Nanobody substitutions against a bacterial DUF5615 domain-containing protein

Our target was a bacterial DUF5615 domain-containing protein, or possibly one domain of it: MKIWVDAQLPPTLASWLTETFGLEASALRDLGLRDAQDMEIFGAARAENVVIITKDSDFIDLVCRLGSPPQILWLTCGNVTNRNLRKLLMATLPNALEQLQQGEMIVEITNTP

The starting nanobody, numbered sequentially rather than by an antibody scheme, was: EVQLVESGGRLVRTGGSLRLSCAASGFTSGILLMGWFRQAPGKEREVVAAINWNSGTTWHADFVKGRFTISRDNAKNTVYLQMNSLKPEDTAVYYCAALARSPRNRGSFRMYWGQGTQVTVSS

Every structure and outcome here was computed, so the verdicts reflect predicted interfaces and not measured affinities.

Let us begin with p.Phe109Met, in the nanobody's CDR3. The phenylalanine lay against the target's Trp74, Ile106 and Glu108, and its backbone was hydrogen-bonded to that of Ile106. With methionine, the modelled interface deteriorated, and the starting design remained the parent. The mutant could not be placed reliably on the target, so it had no new contacts to inspect. A flexible chain probably covered this strand surface less well than a flat ring.

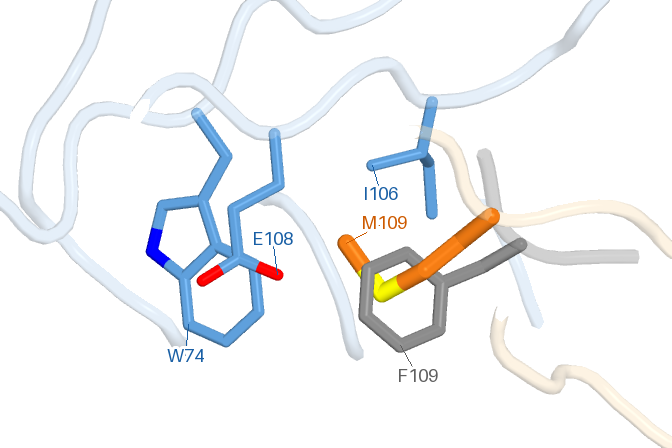
The p.Phe109Met substitution, with the old side chain gray, the new one orange, and the target's Trp74, Ile106 and Glu108 blue. Only one of the repeated predictions is pictured each time, with dashes for its possible hydrogen bonds; a bond that most other predictions lack is treated as absent in the text.

In CDR1, p.Leu32Ile altered a leucine that also rested on the target's Trp74. The result was a predicted loss, and leucine stayed. No dependable binding arrangement emerged. Isoleucine has the same atoms as leucine but branches nearer the backbone, which suggests that shape mattered beside this tryptophan, beyond hydrophobicity alone.

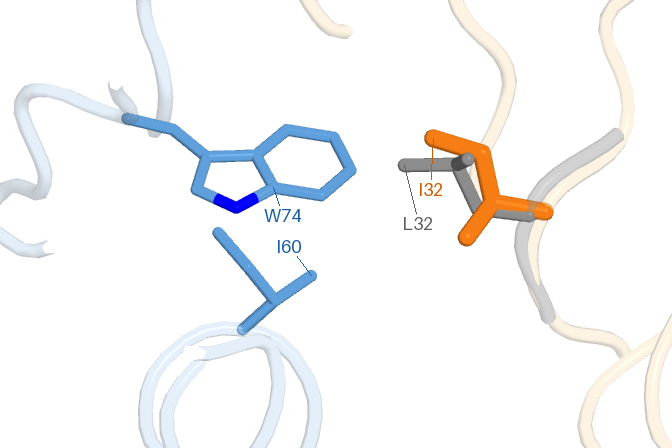
The p.Leu32Ile mutant laid onto the parent's pose, beside target residues Ile60 and Trp74.

Next came p.Arg110Lys, at a CDR3 arginine that formed a salt bridge with Glu104 in a target loop. Computed binding went down, and the parent was kept. The mutant's position on the target was uncertain. Since lysine preserved the positive charge, the difference may have lain in arginine's longer reach and its broad, hydrogen-bonding guanidinium group.

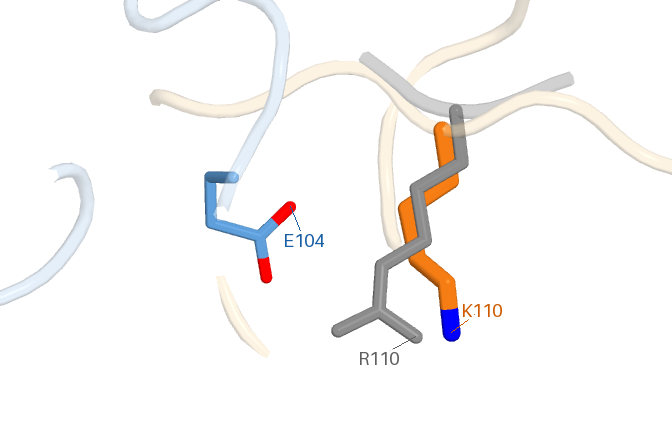
A close view of p.Arg110Lys with the target's Glu104.

The substitution p.Leu99Tyr put an aromatic ring where a CDR3 leucine touched both Cys64, in a target helix, and Ile106, in a target strand. It was predicted to destabilize the complex and was dropped. Without a trustworthy structure, we can only suppose that tyrosine was too long or rigid for the space between helix and strand.

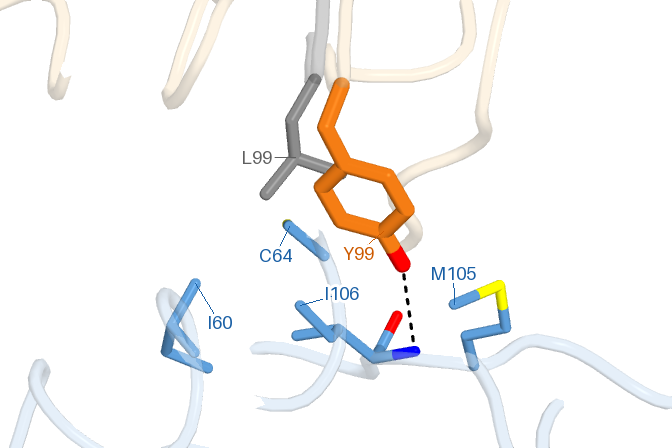
The site of p.Leu99Tyr among target residues Ile60, Cys64, Met105 and Ile106.

Now consider p.Ser108Phe, also in CDR3. The small serine sat against the target's Glu104 and made a hydrogen bond to it. This mutant was less likely to bind, by the model, so serine was retained. Its contacts could not be established, but a phenylalanine side chain has no hydroxyl to offer, and its bulk may have crowded the site.

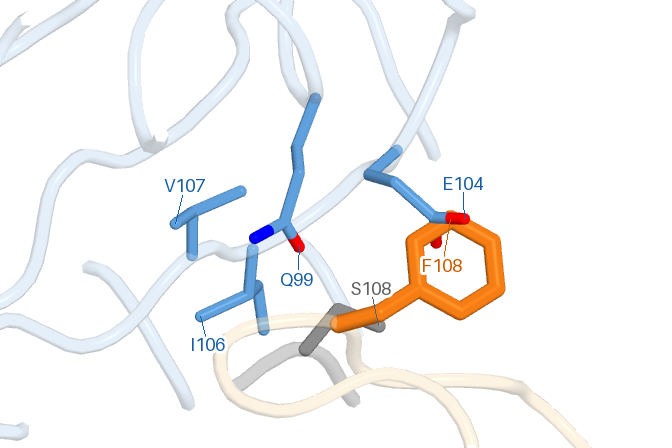
The p.Ser108Phe mutant superimposed on the parent's pose, with the target's Gln99, Glu104, Ile106 and Val107.

Further along CDR3, p.Met111Phe replaced a methionine nestled against the target's Cys64 and Met105. The modelled interface deteriorated, leaving the parent in place. The prediction did not settle on a clear complex. Methionine can bend to follow an uneven surface, and a stiff ring perhaps could not fit the same contour.

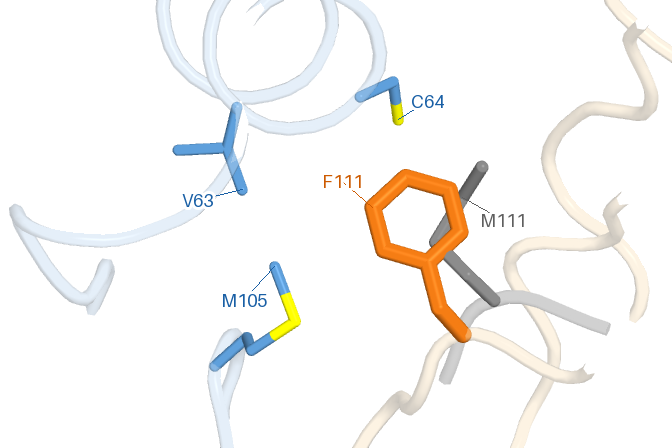
The p.Met111Phe substitution next to target residues Val63, Cys64 and Met105.

With p.Ser108Arg, the serine that hydrogen-bonded to the target's Glu104 became long and positively charged. That brought a predicted loss, and the substitution was set aside. You might have imagined a new salt bridge to the glutamate, but there was no reliable pose to support one. Size may have counted for more than complementary charge.

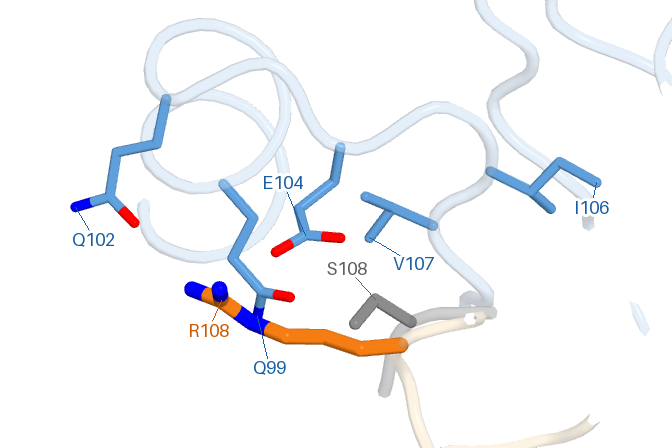
An overlay of p.Ser108Arg on the parent's pose, showing the target's Gln99, Gln102, Glu104, Ile106 and Val107.

Over in CDR2, p.Trp59Gln changed a tryptophan that leaned on Arg65 of the target helix. Computed binding fell, so tryptophan stayed. How the mutant would sit was unclear. An indole ring gives arginine a broad face for packing and potentially a cation–π interaction, and the smaller glutamine probably could not supply the same support.

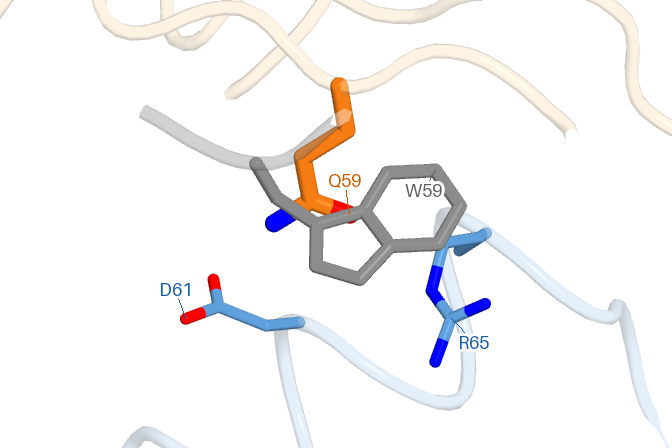
A close view of p.Trp59Gln with target residues Asp61 and Arg65.

The mutant p.Ser108Asp carried a short acidic side chain in place of the hydrogen-bond partner of the target's Glu104. By the model, it was less likely to bind, and the parent was unchanged. Its geometry remained in doubt. Even aspartate is larger than serine, and it would have brought a negative charge toward the glutamate without a side-chain hydrogen-bond donor.

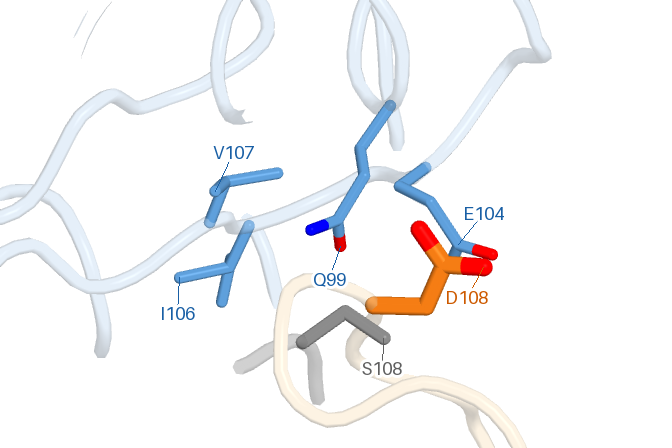
The p.Ser108Asp mutant placed on the parent's pose, near the target's Gln99, Glu104, Ile106 and Val107.

At the same position, p.Ser108Ile exchanged the serine touching the target's Glu104 for a branched hydrocarbon. This was predicted to destabilize the complex and was not kept. No convincing docked structure resulted. Any extra hydrophobic contact apparently failed to make up for serine's compactness and hydrogen bonding.

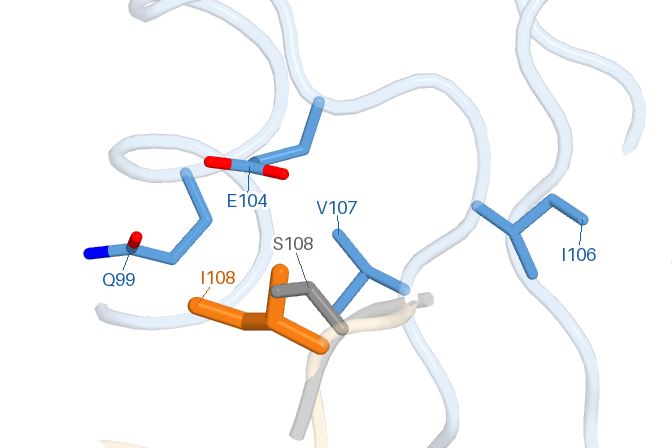
The p.Ser108Ile substitution with target residues Gln99, Glu104, Ile106 and Val107.

Then came p.Arg110Phe, which swapped the arginine paired with the target's Glu104 for an uncharged ring. The modelled interface deteriorated, and arginine remained. Although the new contacts were uncertain, phenylalanine cannot form a salt bridge, and it plausibly left the glutamate without a suitable partner at this position.

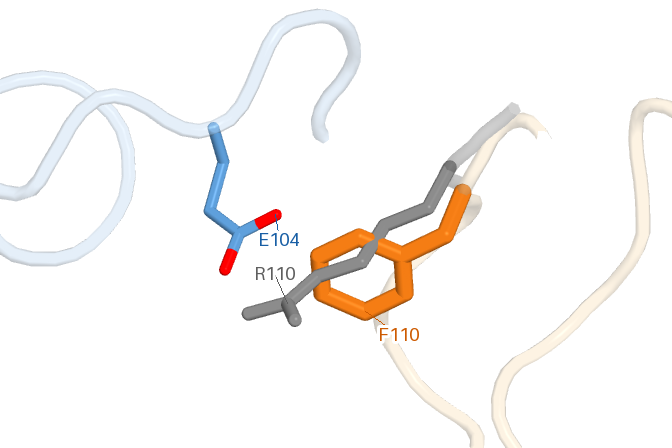
The p.Arg110Phe mutant overlaid on the parent's pose, beside the target's Glu104.

The substitution p.Arg110Gln put a neutral, polar amide at the nanobody's end of that salt bridge to Glu104. It gave a predicted loss and went no further. The model could not position this mutant with any assurance. Glutamine can donate hydrogen bonds, but it presumably lacked the reach and charge that arginine combined.

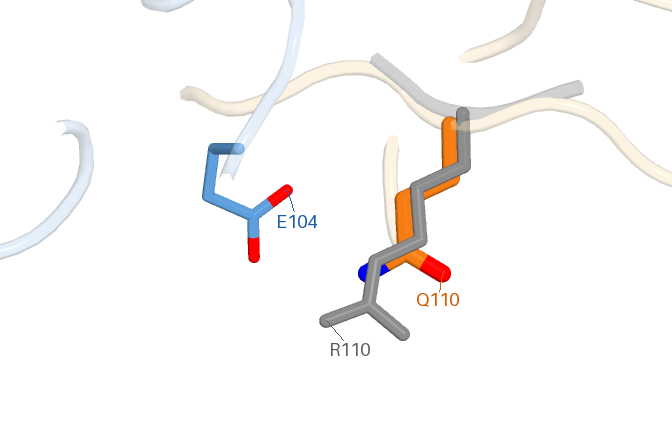
The site of p.Arg110Gln, shown with target residue Glu104.

In p.Arg110Tyr, a ring tipped with a hydroxyl took over from the arginine that bridged to the target's Glu104. Computed binding dropped, and the parent stood. The binding mode was unresolved. Taken with lysine, phenylalanine and glutamine, tyrosine suggested that charge, bulk or hydrogen bonding was not enough without arginine's particular geometry.

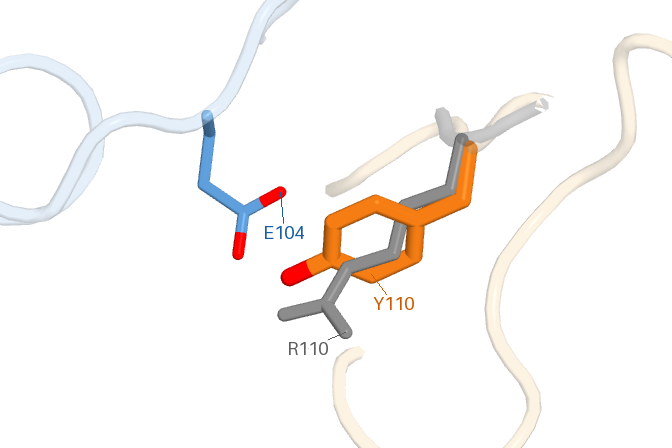
An overlay of p.Arg110Tyr on the parent's pose, with the target's Glu104.

With p.Ser108Trp, the largest side chain replaced the serine tucked against the target's Glu104. The model rated the mutant less likely to bind, so the starting design was still the parent. There was no credible pose to examine. Phenylalanine, arginine, aspartate, isoleucine and tryptophan all added bulk and removed the hydroxyl, and either change could have been responsible.

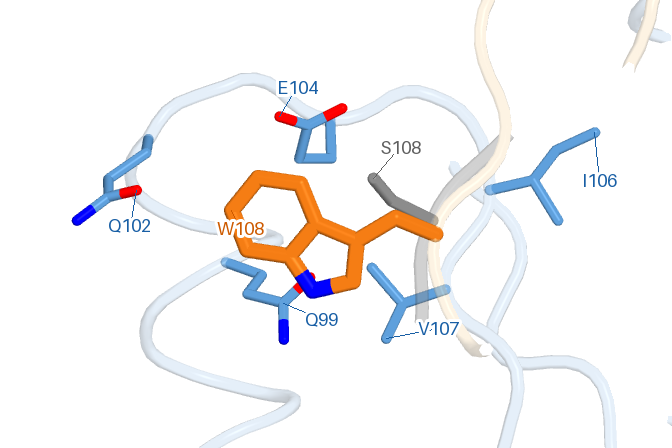
The p.Ser108Trp mutant laid onto the parent's pose, among target residues Gln99, Gln102, Glu104, Ile106 and Val107.

Back in CDR1, p.Leu33Tyr changed a leucine that lay against Asp61 and Cys64 on the target helix. The modelled interface improved greatly, and this mutant became the parent. Tyrosine kept those contacts and also reached the target's Ile60. It may have covered the helix more fully, and its polar tip may have suited the surroundings of Asp61 better than a pure hydrocarbon did.

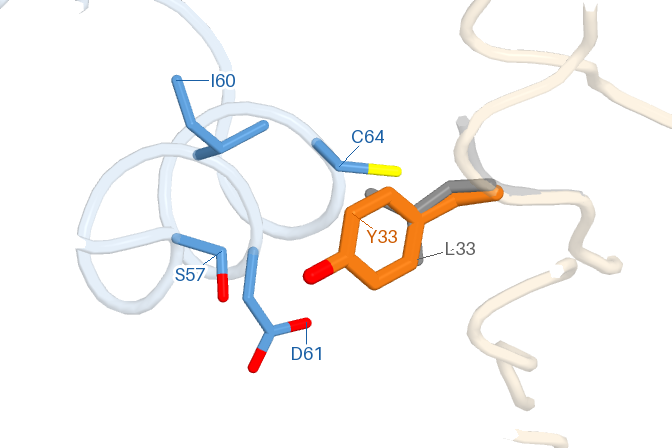
The p.Leu33Tyr substitution beside the target's Ser57, Ile60, Asp61 and Cys64.

On this Tyr33 parent, p.Phe109Asn replaced the CDR3 ring that spanned the target's Trp74, Ile106 and Glu108, at the residue whose backbone paired with Ile106. The predicted loss was large, and phenylalanine was retained. The complex could no longer be modelled with confidence. A small polar amide probably gave up much of the packing and, like methionine earlier, pointed to the value of a broad hydrophobic ring here.

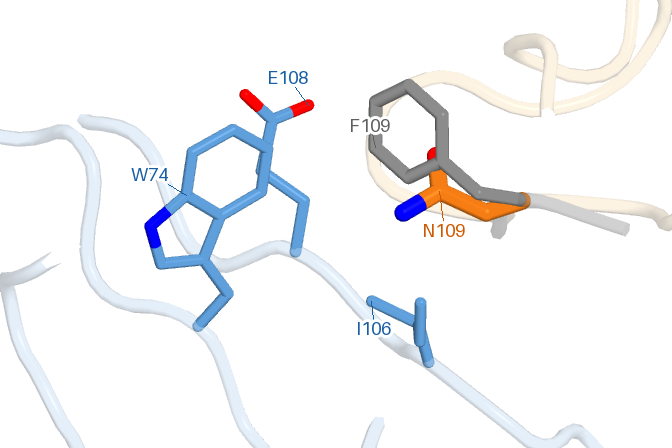
The p.Phe109Asn mutant superimposed on the parent's pose, with target residues Trp74, Ile106 and Glu108.

The substitution p.Tyr33Glu put an acidic side chain where the parent's tyrosine touched the target's Ile60, Asp61 and Cys64. Computed binding went up, and glutamate was carried forward. It rested against Asp61 and Cys64, lost the contact with Ile60, and brought its negative charge close to that of Asp61. Those contacts did not explain the gain. Evidently, reaching Ile60 was not essential. Since both tyrosine and glutamate outranked leucine, this position may have favored a side chain that could pack along the helix while ending in a polar group.

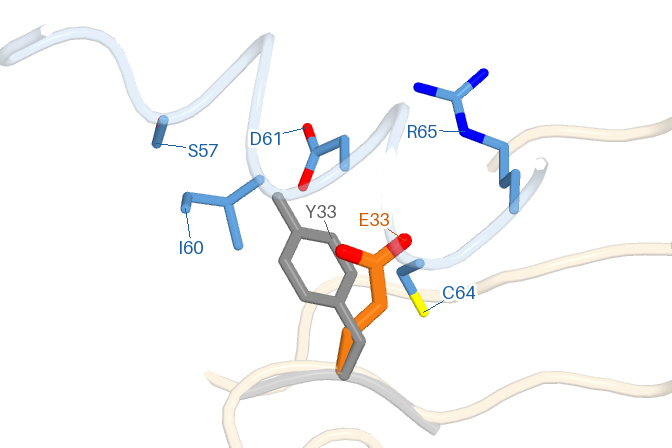
A close view of p.Tyr33Glu with the target's Ser57, Ile60, Asp61, Cys64 and Arg65.

That mutant was the best design overall. It differed from the start only by p.Leu33Glu, reached by way of tyrosine, yet it showed a large predicted gain and a confidently modelled interface.

Its sequence was: EVQLVESGGRLVRTGGSLRLSCAASGFTSGILEMGWFRQAPGKEREVVAAINWNSGTTWHADFVKGRFTISRDNAKNTVYLQMNSLKPEDTAVYYCAALARSPRNRGSFRMYWGQGTQVTVSS

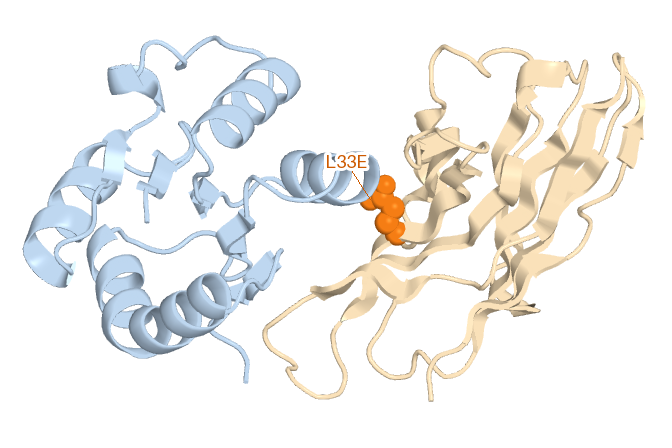
The whole final complex, with the target pale blue, the nanobody pale orange, and the side chain introduced by p.Leu33Glu as orange spheres.

So what did this target want from a binder? Along its strands, the predictions favored backbone pairing supported by closely fitted hydrophobic side chains. The nanobody's Gly107 and Phe109 made backbone hydrogen bonds to the target's Glu108 and Ile106, respectively, while the Phe109 ring and Leu32 met the target's Trp74. Polar contacts accompanied this packing, with the nanobody's small Ser108 and long, charged Arg110 both engaging the target's Glu104. The nanobody's Arg101 formed a salt bridge with the target's Glu108, and its Asn105 hydrogen-bonded to the target's Gln99, though neither was varied.

On the helix, the predictions favored the nanobody's aliphatic Leu99 and Met111 around the target's Cys64, and its aromatic Trp59 against the target's Arg65, which framework residues Phe37 and Val47 also touched in the final design. At nanobody position 33 they preferred glutamate, then tyrosine, then leucine, despite the target's nearby Asp61.

As for what to avoid in the binder, the predictions argued against removing the rings at 59 and 109, adding rings at 99 and 111, and enlarging Ser108. They also disfavored isoleucine at 32 and every replacement tried for Arg110, even one as conservative as lysine.